Researcher: The target is a putative hydroxypyruvate isomerase from Eumetazoa: MFLFLSNIHLSLVKRFISVSRRSKMPLKFAANLSMLFKEIPDLAERYSAAKRAGFQAVEVSFPYDSPVEKLVEVKEREGLEQVLINSFPGDMKAGDLGLAAVPGREKEFQDSLELSIKYCTLLHCKRMHVMAGVTPDCTEDDRPAVHRKMEETFISNLKYAADRLSQEGILTLIEPINTVVSKPGYFLSRQDQGVDIIKKVGHPNLKLQMDLFHVQMMQGNITNTIKEFLPYIGHVQIAQAPHRNEPSAEGEVNYDFIFAFLESLGYDGWIGAEYNAADGKTQNSLQWLQKYR

The starting minibinder is: SATLELIFITERLMPIVQRTAADPGADPTDDIAETRRIRRELRRFLQAQADAGSDEPEDIELADLARQVLAASKQMLEKLLAAQ

The two are predicted to dock like this:
Amino acid sequence: MFLFLSNIHLSLVKRFISVSRRSKMPLKFAANLSMLFKEIPDLAERYSAAKRAGFQAVEVSFPYDSPVEKLVEVKEREGLEQVLINSFPGDMKAGDLGLAAVPGREKEFQDSLELSIKYCTLLHCKRMHVMAGVTPDCTEDDRPAVHRKMEETFISNLKYAADRLSQEGILTLIEPINTVVSKPGYFLSRQDQGVDIIKKVGHPNLKLQMDLFHVQMMQGNITNTIKEFLPYIGHVQIAQAPHRNEPSAEGEVNYDFIFAFLESLGYDGWIGAEYNAADGKTQNSLQWLQKYR
Amino acid sequence: SATLELIFITERLMPIVQRTAADPGADPTDDIAETRRIRRELRRFLQAQADAGSDEPEDIELADLARQVLAASKQMLEKLLAAQ
Repeated sequence: MFLFLSNIHLSLVKRFISVSRRSKMPLKFAANLSMLFKEIPDLAERYSAAKRAGFQAVEVSFPYDSPVEKLVEVKEREGLEQVLINSFPGDMKAGDLGLAAVPGREKEFQDSLELSIKYCTLLHCKRMHVMAGVTPDCTEDDRPAVHRKMEETFISNLKYAADRLSQEGILTLIEPINTVVSKPGYFLSRQDQGVDIIKKVGHPNLKLQMDLFHVQMMQGNITNTIKEFLPYIGHVQIAQAPHRNEPSAEGEVNYDFIFAFLESLGYDGWIGAEYNAADGKTQNSLQWLQKYR
Repeated sequence: SATLELIFITERLMPIVQRTAADPGADPTDDIAETRRIRRELRRFLQAQADAGSDEPEDIELADLARQVLAASKQMLEKLLAAQ
């Protein structure tokens, strides 16, 4: 019985992908330069590499170690769109992964947001991922109270950020990040947690950044999760699971189906390709992109 | 789309088949209820296809695949009821 249903399911999936390839509304992909072209040490040169590879748009997680004028020059010269940056993360060498959910650092977050706005404004970047932060060490008995305080802090800072960013035409995004392999102890890890926070903030300039790699690592159930949370999605990212490599690689996620599904929903936002090429050579990993050119 | 709807219906049935094969002694109550919901949705799907009246080969094939899933769901329901 299972093999019989699997054969029917395969036939249906192949049919659906074939119909989707006739779509007149192609998906839009951006290169995440914090992972793609990472074999090139200079960030500005990665912009040029992404353009030569056929990308029209880029994301950068943390541009703050490069002079913004250097990034603006290369982005404009290559005719690229900057579609996303992350907020200033704090001191990553000291273990910071965002400030917005960290109690007692509200002024630091608000002050650092102005640096992030400067980068967005000069790059004409319309989206910012506001990073939550790491849960501090605590006892199991204290964890619920620590979590509640972090949520209160995050909601308060997101109300501030959503308002401030809306004045500059910048969409505020939050990203659930898996705590299994990527960011152990990160405060925001579940898609339902992220949507719950968005509802509690209640600001139209706050949306979800849904990274399908993190969805797979935490829960799976990707298509139902996309469908349920579609009204809250402001940006999507992709990588193959479990190794965070190219979407075309063998792995846990059928990205031909996922792309057809996103097209069928009329998703018109950006999709950030945020992965490490399996062989360490980004150009060798990009054949999947040709279907969407 | 109708193809996508049938994909999701088929995907809901497949784990019921796997659980029943892996643990035949498990309590079937929730799987019986879900299989009955799946069967109602498949009948509604087939009625909608019949009401549309398309003679396009692709639509005929889709309805045939839906009938095959409905037949498999009947066999699954019979197995689950026998395990009560």

Modeller: All structures and binding outcomes here are computed, with no experiment behind them.

Researcher: Should the binder edit leucine 81 to methionine go into affinity maturation?

Modeller: It is optional; predicted binding is unaffected. Neither side chain at this helix 3 position keeps contact with the target. The starting design remains the reference, meaning the best so far, on which each mutant is built.

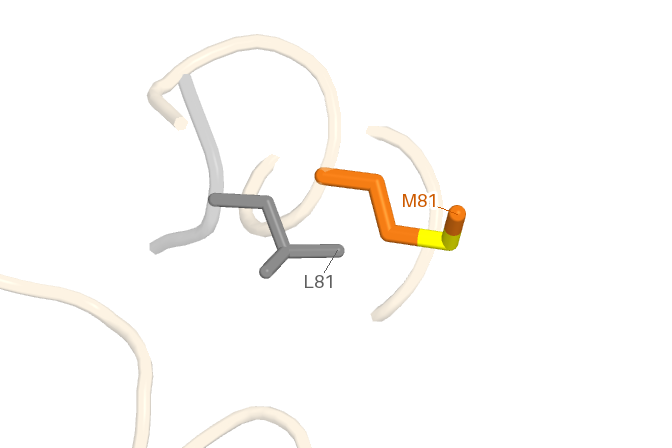
Leucine 81 to methionine, old side chain gray and new orange, with no target residues, otherwise blue, near enough to draw. In every panel, a dashed line is a polar contact in that particular model; the discussion ignores those that don't recur across predictions.

Researcher: Does leucine 13 to asparagine, with alanine 72 to tryptophan, hold the target more firmly?

Modeller: No, far less firmly in the prediction, and the mutant cannot be placed reliably. In the reference, both positions meet target Leu5, and Ala72 also meets target Phe4. Added polarity or bulk could spoil this hydrophobic patch.

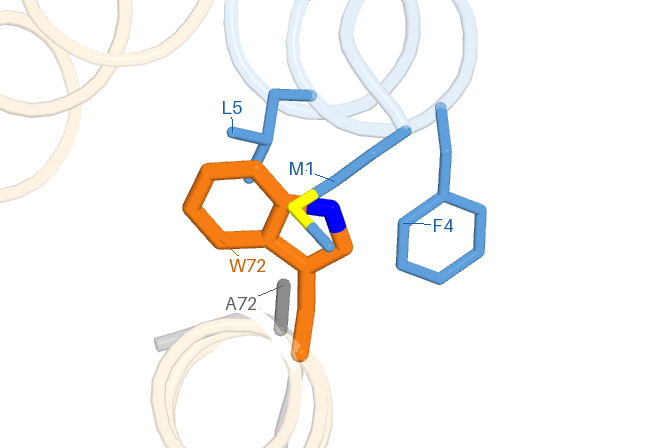
Alanine 72 to tryptophan, overlaid on the reference pose beside target Met1, Phe4 and Leu5.

Researcher: Is binding tighter or looser with phenylalanine 8 to methionine?

Modeller: Tighter, as modelled, so this becomes the reference. This helix 1 position leaves target Phe261 for Thr223, Asn224 and Lys227, with a backbone hydrogen bond to Asn224. Binder Glu11 gains hydrogen bonds to target Thr223, and binder Arg12 reaches Asn224. Flexible methionine may let the helix settle against this polar stretch.

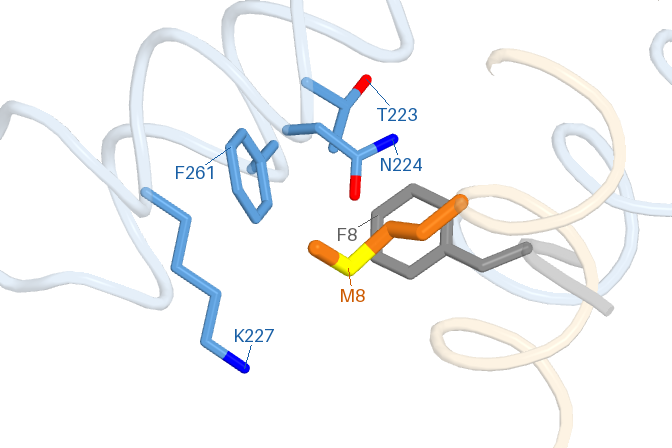
Phenylalanine 8 to methionine, with target Thr223, Asn224, Lys227 and Phe261.

Researcher: Should glutamate 11 to arginine go forward?

Modeller: No; it is predicted to undermine binding. Arginine keeps the hydrogen bond to target His9 and reaches Phe257, but loses the bonds to Thr223. Binder Met8 also parts from Thr223 and Asn224, suggesting that a longer, positive side chain fits poorly.

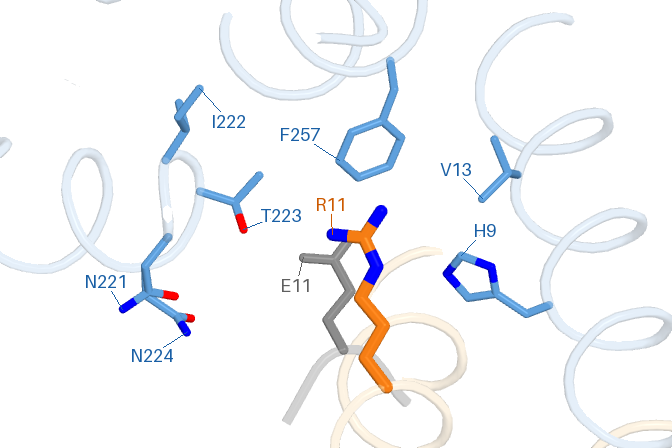
Glutamate 11 to arginine, with target His9, Thr223 and Phe257.

Researcher: Does leucine 62 to isoleucine, with alanine 72 to asparagine, give a firmer hold?

Modeller: No, a much weaker one is expected, and no dependable pose emerges. In the reference, Leu62 rests against target Arg15, and Ala72 against target Phe4 and Leu5. Position 72 may need to stay small, though neither mutant isolates it.

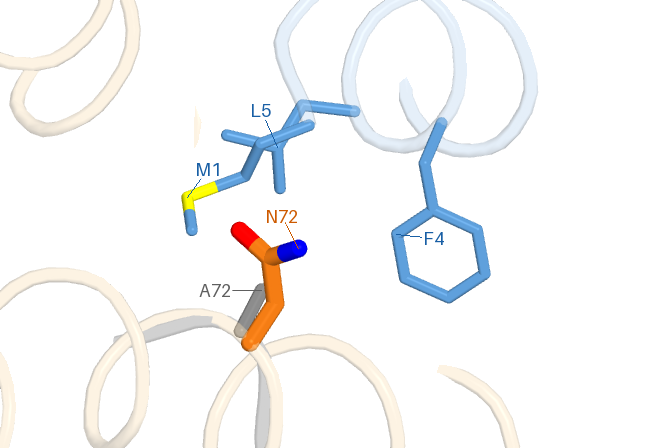
Alanine 72 to asparagine, overlaid on the reference pose beside target Met1, Phe4 and Leu5.

Researcher: Does glutamine 75 to lysine tighten or loosen binding?

Modeller: Neither; it is predicted to bind about as well. Both side chains only graze target Met1 from helix 3, and glutamine stays.

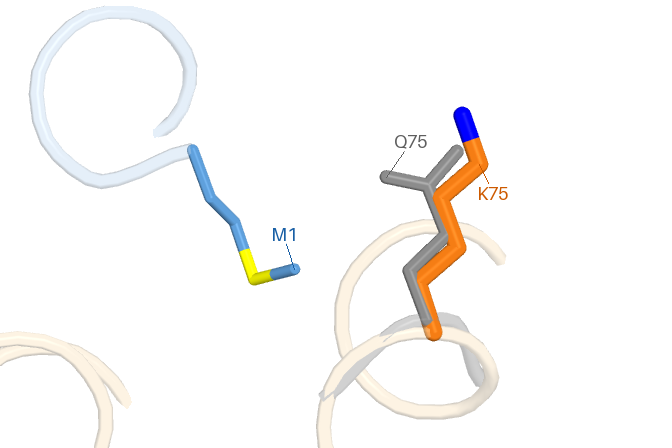
Glutamine 75 to lysine, beside target Met1.

Researcher: Should threonine 3 to leucine and glutamine 18 to arginine go forward together?

Modeller: Yes; they greatly boost predicted binding and enter the reference. Leu3 gives up threonine's hydrogen bond to target Arg15, still lies against Arg15 and Phe16, and adds Leu12. Arg18 keeps contact with target Phe2 and adds a salt bridge to Glu252, while binder Leu62 slips off Arg15. Hydrophobic burial and charge pairing could each contribute.

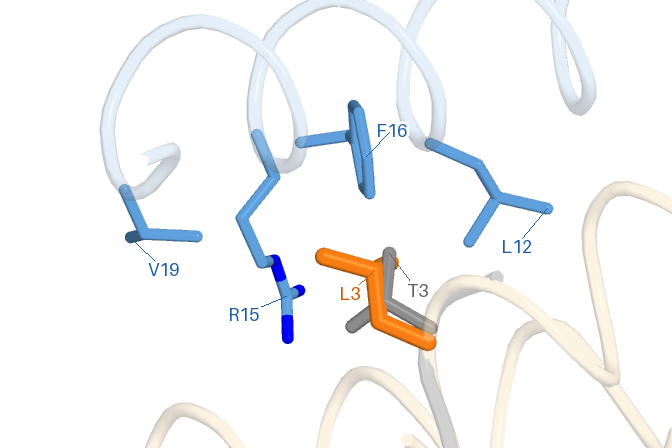
Threonine 3 to leucine, with target Leu12, Arg15, Phe16 and Val19.

Researcher: Does glutamate 11 to glutamine leave the target more firmly bound?

Modeller: No, far less firmly, as computed. Glutamine still hydrogen bonds to target His9 and Thr223, but no longer to the Thr223 backbone. The binder also loses Met8's hydrogen bond and Arg12's contact with target Asn224, plus Arg18's salt bridge. The carboxylate may anchor a wider network.

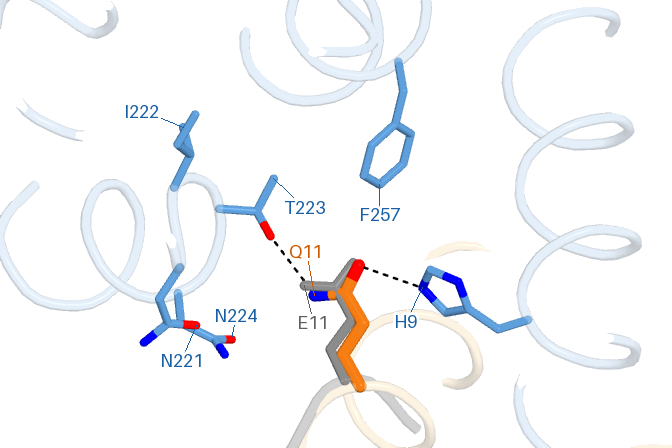
Glutamate 11 to glutamine, with target His9, Thr223 and Asn224.

Researcher: Is the methionine 14 to leucine mutant tighter or looser?

Modeller: Much looser, by prediction. This helix 1 position keeps target Phe2, Leu5 and His9 but loses Ser6, a small change that hardly explains the drop.

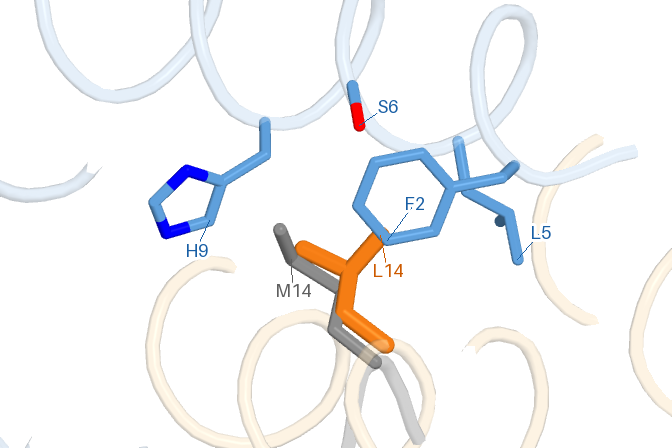
Methionine 14 to leucine, with target Phe2, Leu5, Ser6 and His9.

Researcher: Do arginine 12 to valine and methionine 14 to isoleucine belong in affinity maturation?

Modeller: The pair is optional; modelled binding is similar, so the reference stands. Val12 only brushes target Asn224, where arginine rested, and Ile14 misses target Ser6, while binder Glu11 gains a bond to the backbone of target Ile222. Gains may offset losses, but the edits' separate effects are unknown.

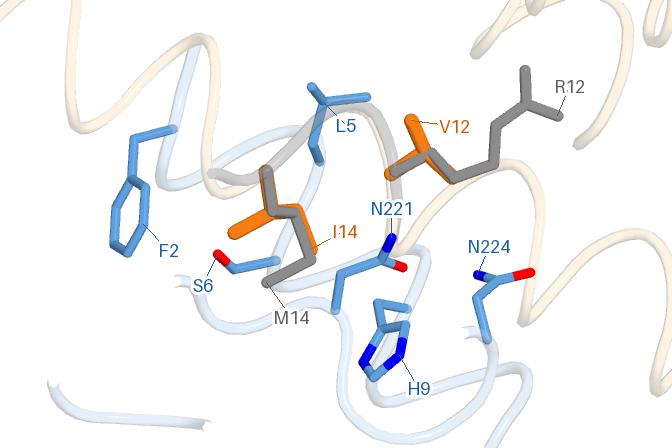
Arginine 12 to valine and methionine 14 to isoleucine, with target Phe2, Ser6, His9 and Asn224.

Researcher: Does proline 15 to alanine give a firmer hold?

Modeller: Yes, a firmer one is predicted, making this the reference. Both residues merely skim target Gln219 and Asn221, but binder Arg18 leaves target Phe2 and gains a hydrogen bond to the Gln216 backbone. Removing proline may relax helix 1 and reposition that arginine.

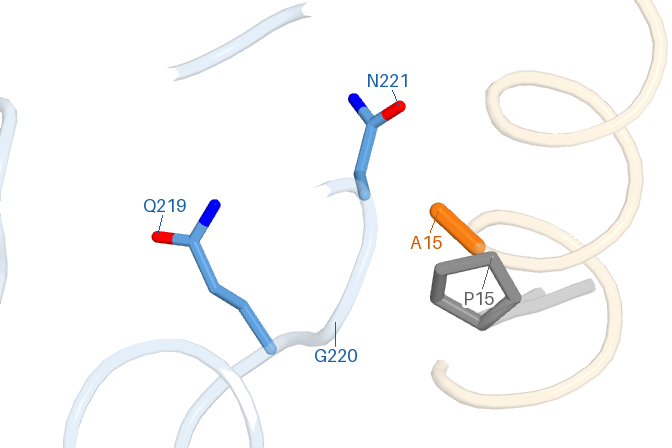
Proline 15 to alanine, with target Gln219, Gly220 and Asn221.

Researcher: Does glutamate 11 to isoleucine bind more tightly or more loosely?

Modeller: Far more loosely in the prediction, with no trustworthy pose. Isoleucine's side chain cannot replace glutamate's hydrogen bonds to target His9, Ile222 and Thr223, which is the likely cause.

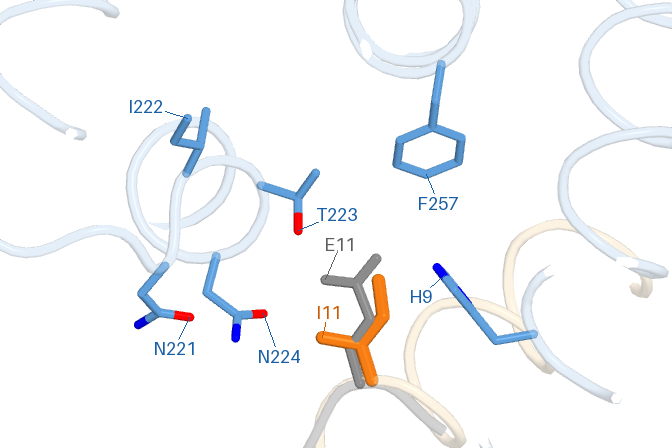
Glutamate 11 to isoleucine, with target His9, Ile222 and Thr223.

Researcher: Should arginine 18 to threonine go forward with leucine 62 to glutamine?

Modeller: No; together they severely undermine predicted binding. Thr18 loses arginine's hydrogen bonds to the backbone of target Gln216 and Met217, and binder Glu11 loses its bond to the Thr223 backbone. Position 62 has only marginal contact before and after, so I suspect the shorter residue at 18, though it isn't isolated.

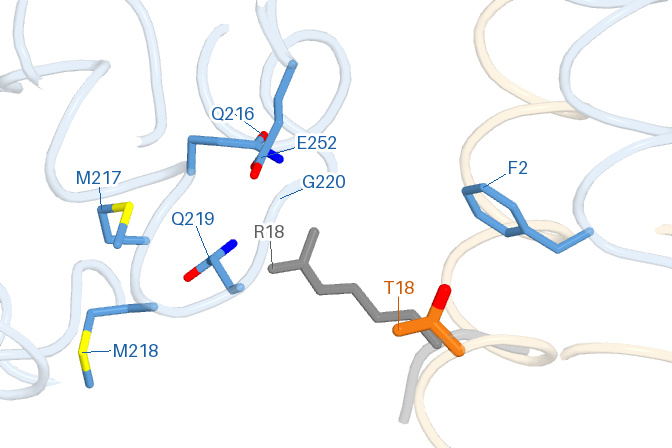
Arginine 18 to threonine, with target Phe2, Gln216 and Met217.

Researcher: Does glutamate 11 to aspartate, with arginine 18 to leucine, hold the target more firmly?

Modeller: No, far less firmly, as modelled. Aspartate keeps the charge but seems too short for glutamate's hydrogen bonds. Leu18 leans on target Phe2 instead of bonding to Gln216 and Met217. Either loss could matter.

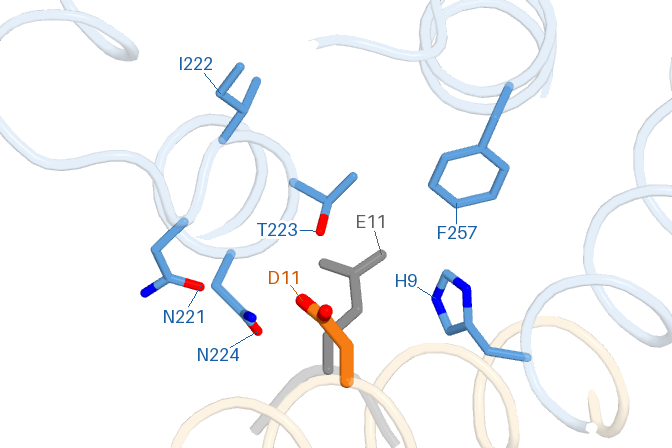
Glutamate 11 to aspartate, with target His9, Ile222 and Thr223.

Researcher: Is binding tighter or looser on returning methionine 8 to phenylalanine?

Modeller: Much looser, the prediction says. The ring regains target Phe261 and keeps Thr223, but loses Asn224 and Lys227. Binder Glu11 and Arg18 also lose some bonding to the target backbone, so the rigid ring may displace the helix.

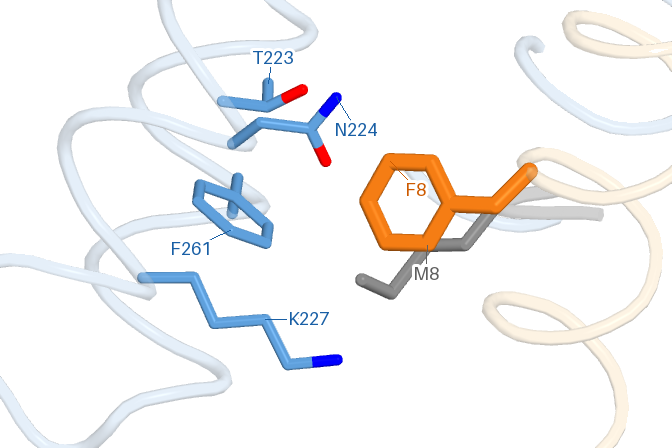
Methionine 8 to phenylalanine, with target Thr223, Asn224, Lys227 and Phe261.

Researcher: Should aspartate 59 to lysine go into affinity maturation?

Modeller: It is optional; computed binding hardly moves, and aspartate stays. The salt bridge from helix 3 to target Arg15 disappears with no lasting contact in its place, suggesting it contributes little.

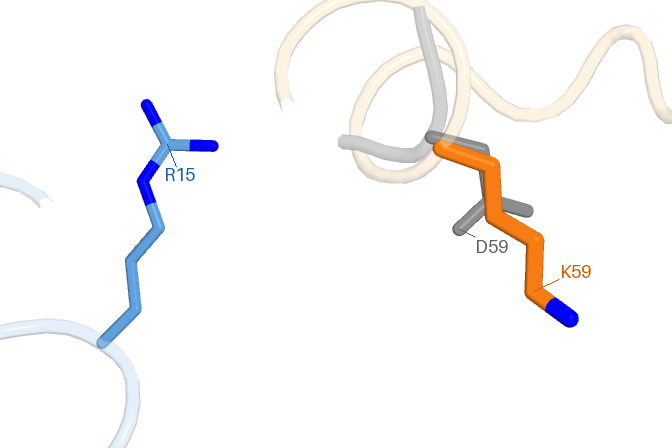
Aspartate 59 to lysine, beside target Arg15.

Researcher: Does leucine 4 to phenylalanine, with arginine 12 to leucine, bind more firmly?

Modeller: No, far less firmly by prediction, and its placement is uncertain. In the reference, Leu4 sits against target Phe16 and Phe261, and Arg12 against target Asn224. Crowding at 4 or lost polarity at 12 might be responsible.

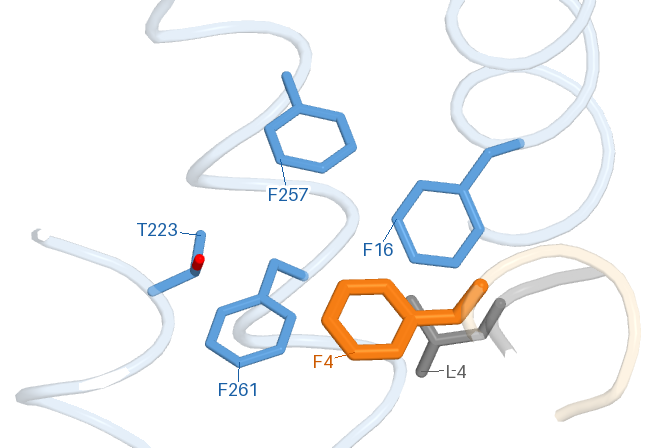
Leucine 4 to phenylalanine, with target Phe16, Phe257 and Phe261.

Researcher: Which design is best overall?

Modeller: The one carrying threonine 3 to leucine, phenylalanine 8 to methionine, proline 15 to alanine and glutamine 18 to arginine. It is predicted to bind far better than the start, with a confidently modelled interface: SALLELIMITERLMAIVRRTAADPGADPTDDIAETRRIRRELRRFLQAQADAGSDEPEDIELADLARQVLAASKQMLEKLLAAQ

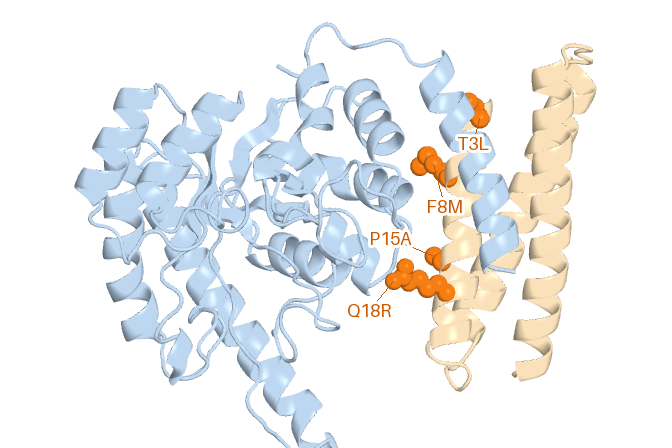
The final complex, target pale blue and binder pale orange, with changed side chains as orange spheres.

Researcher: What does this target want from a binder?

Modeller: The predictions favor a largely hydrophobic face along the target's N-terminal helix, from Phe2 to Phe16. The binder's Leu3, Leu4, Ile7, Leu13 and Met14 supply it, alongside Leu65, Val69 and a small Ala72.

They also favor a polar network with the target's stretch from Gln216 to Lys227. On the binder, that means flexible methionine at 8, glutamate's charge and reach at 11, alanine over proline at 15, and probably arginine at 18.

They disfavor replacing Glu11, phenylalanine at 8, leucine at 14 and, judging only from paired edits, extra bulk at 4 or 72. Binder positions 59, 75 and 81 tolerate the edits tried.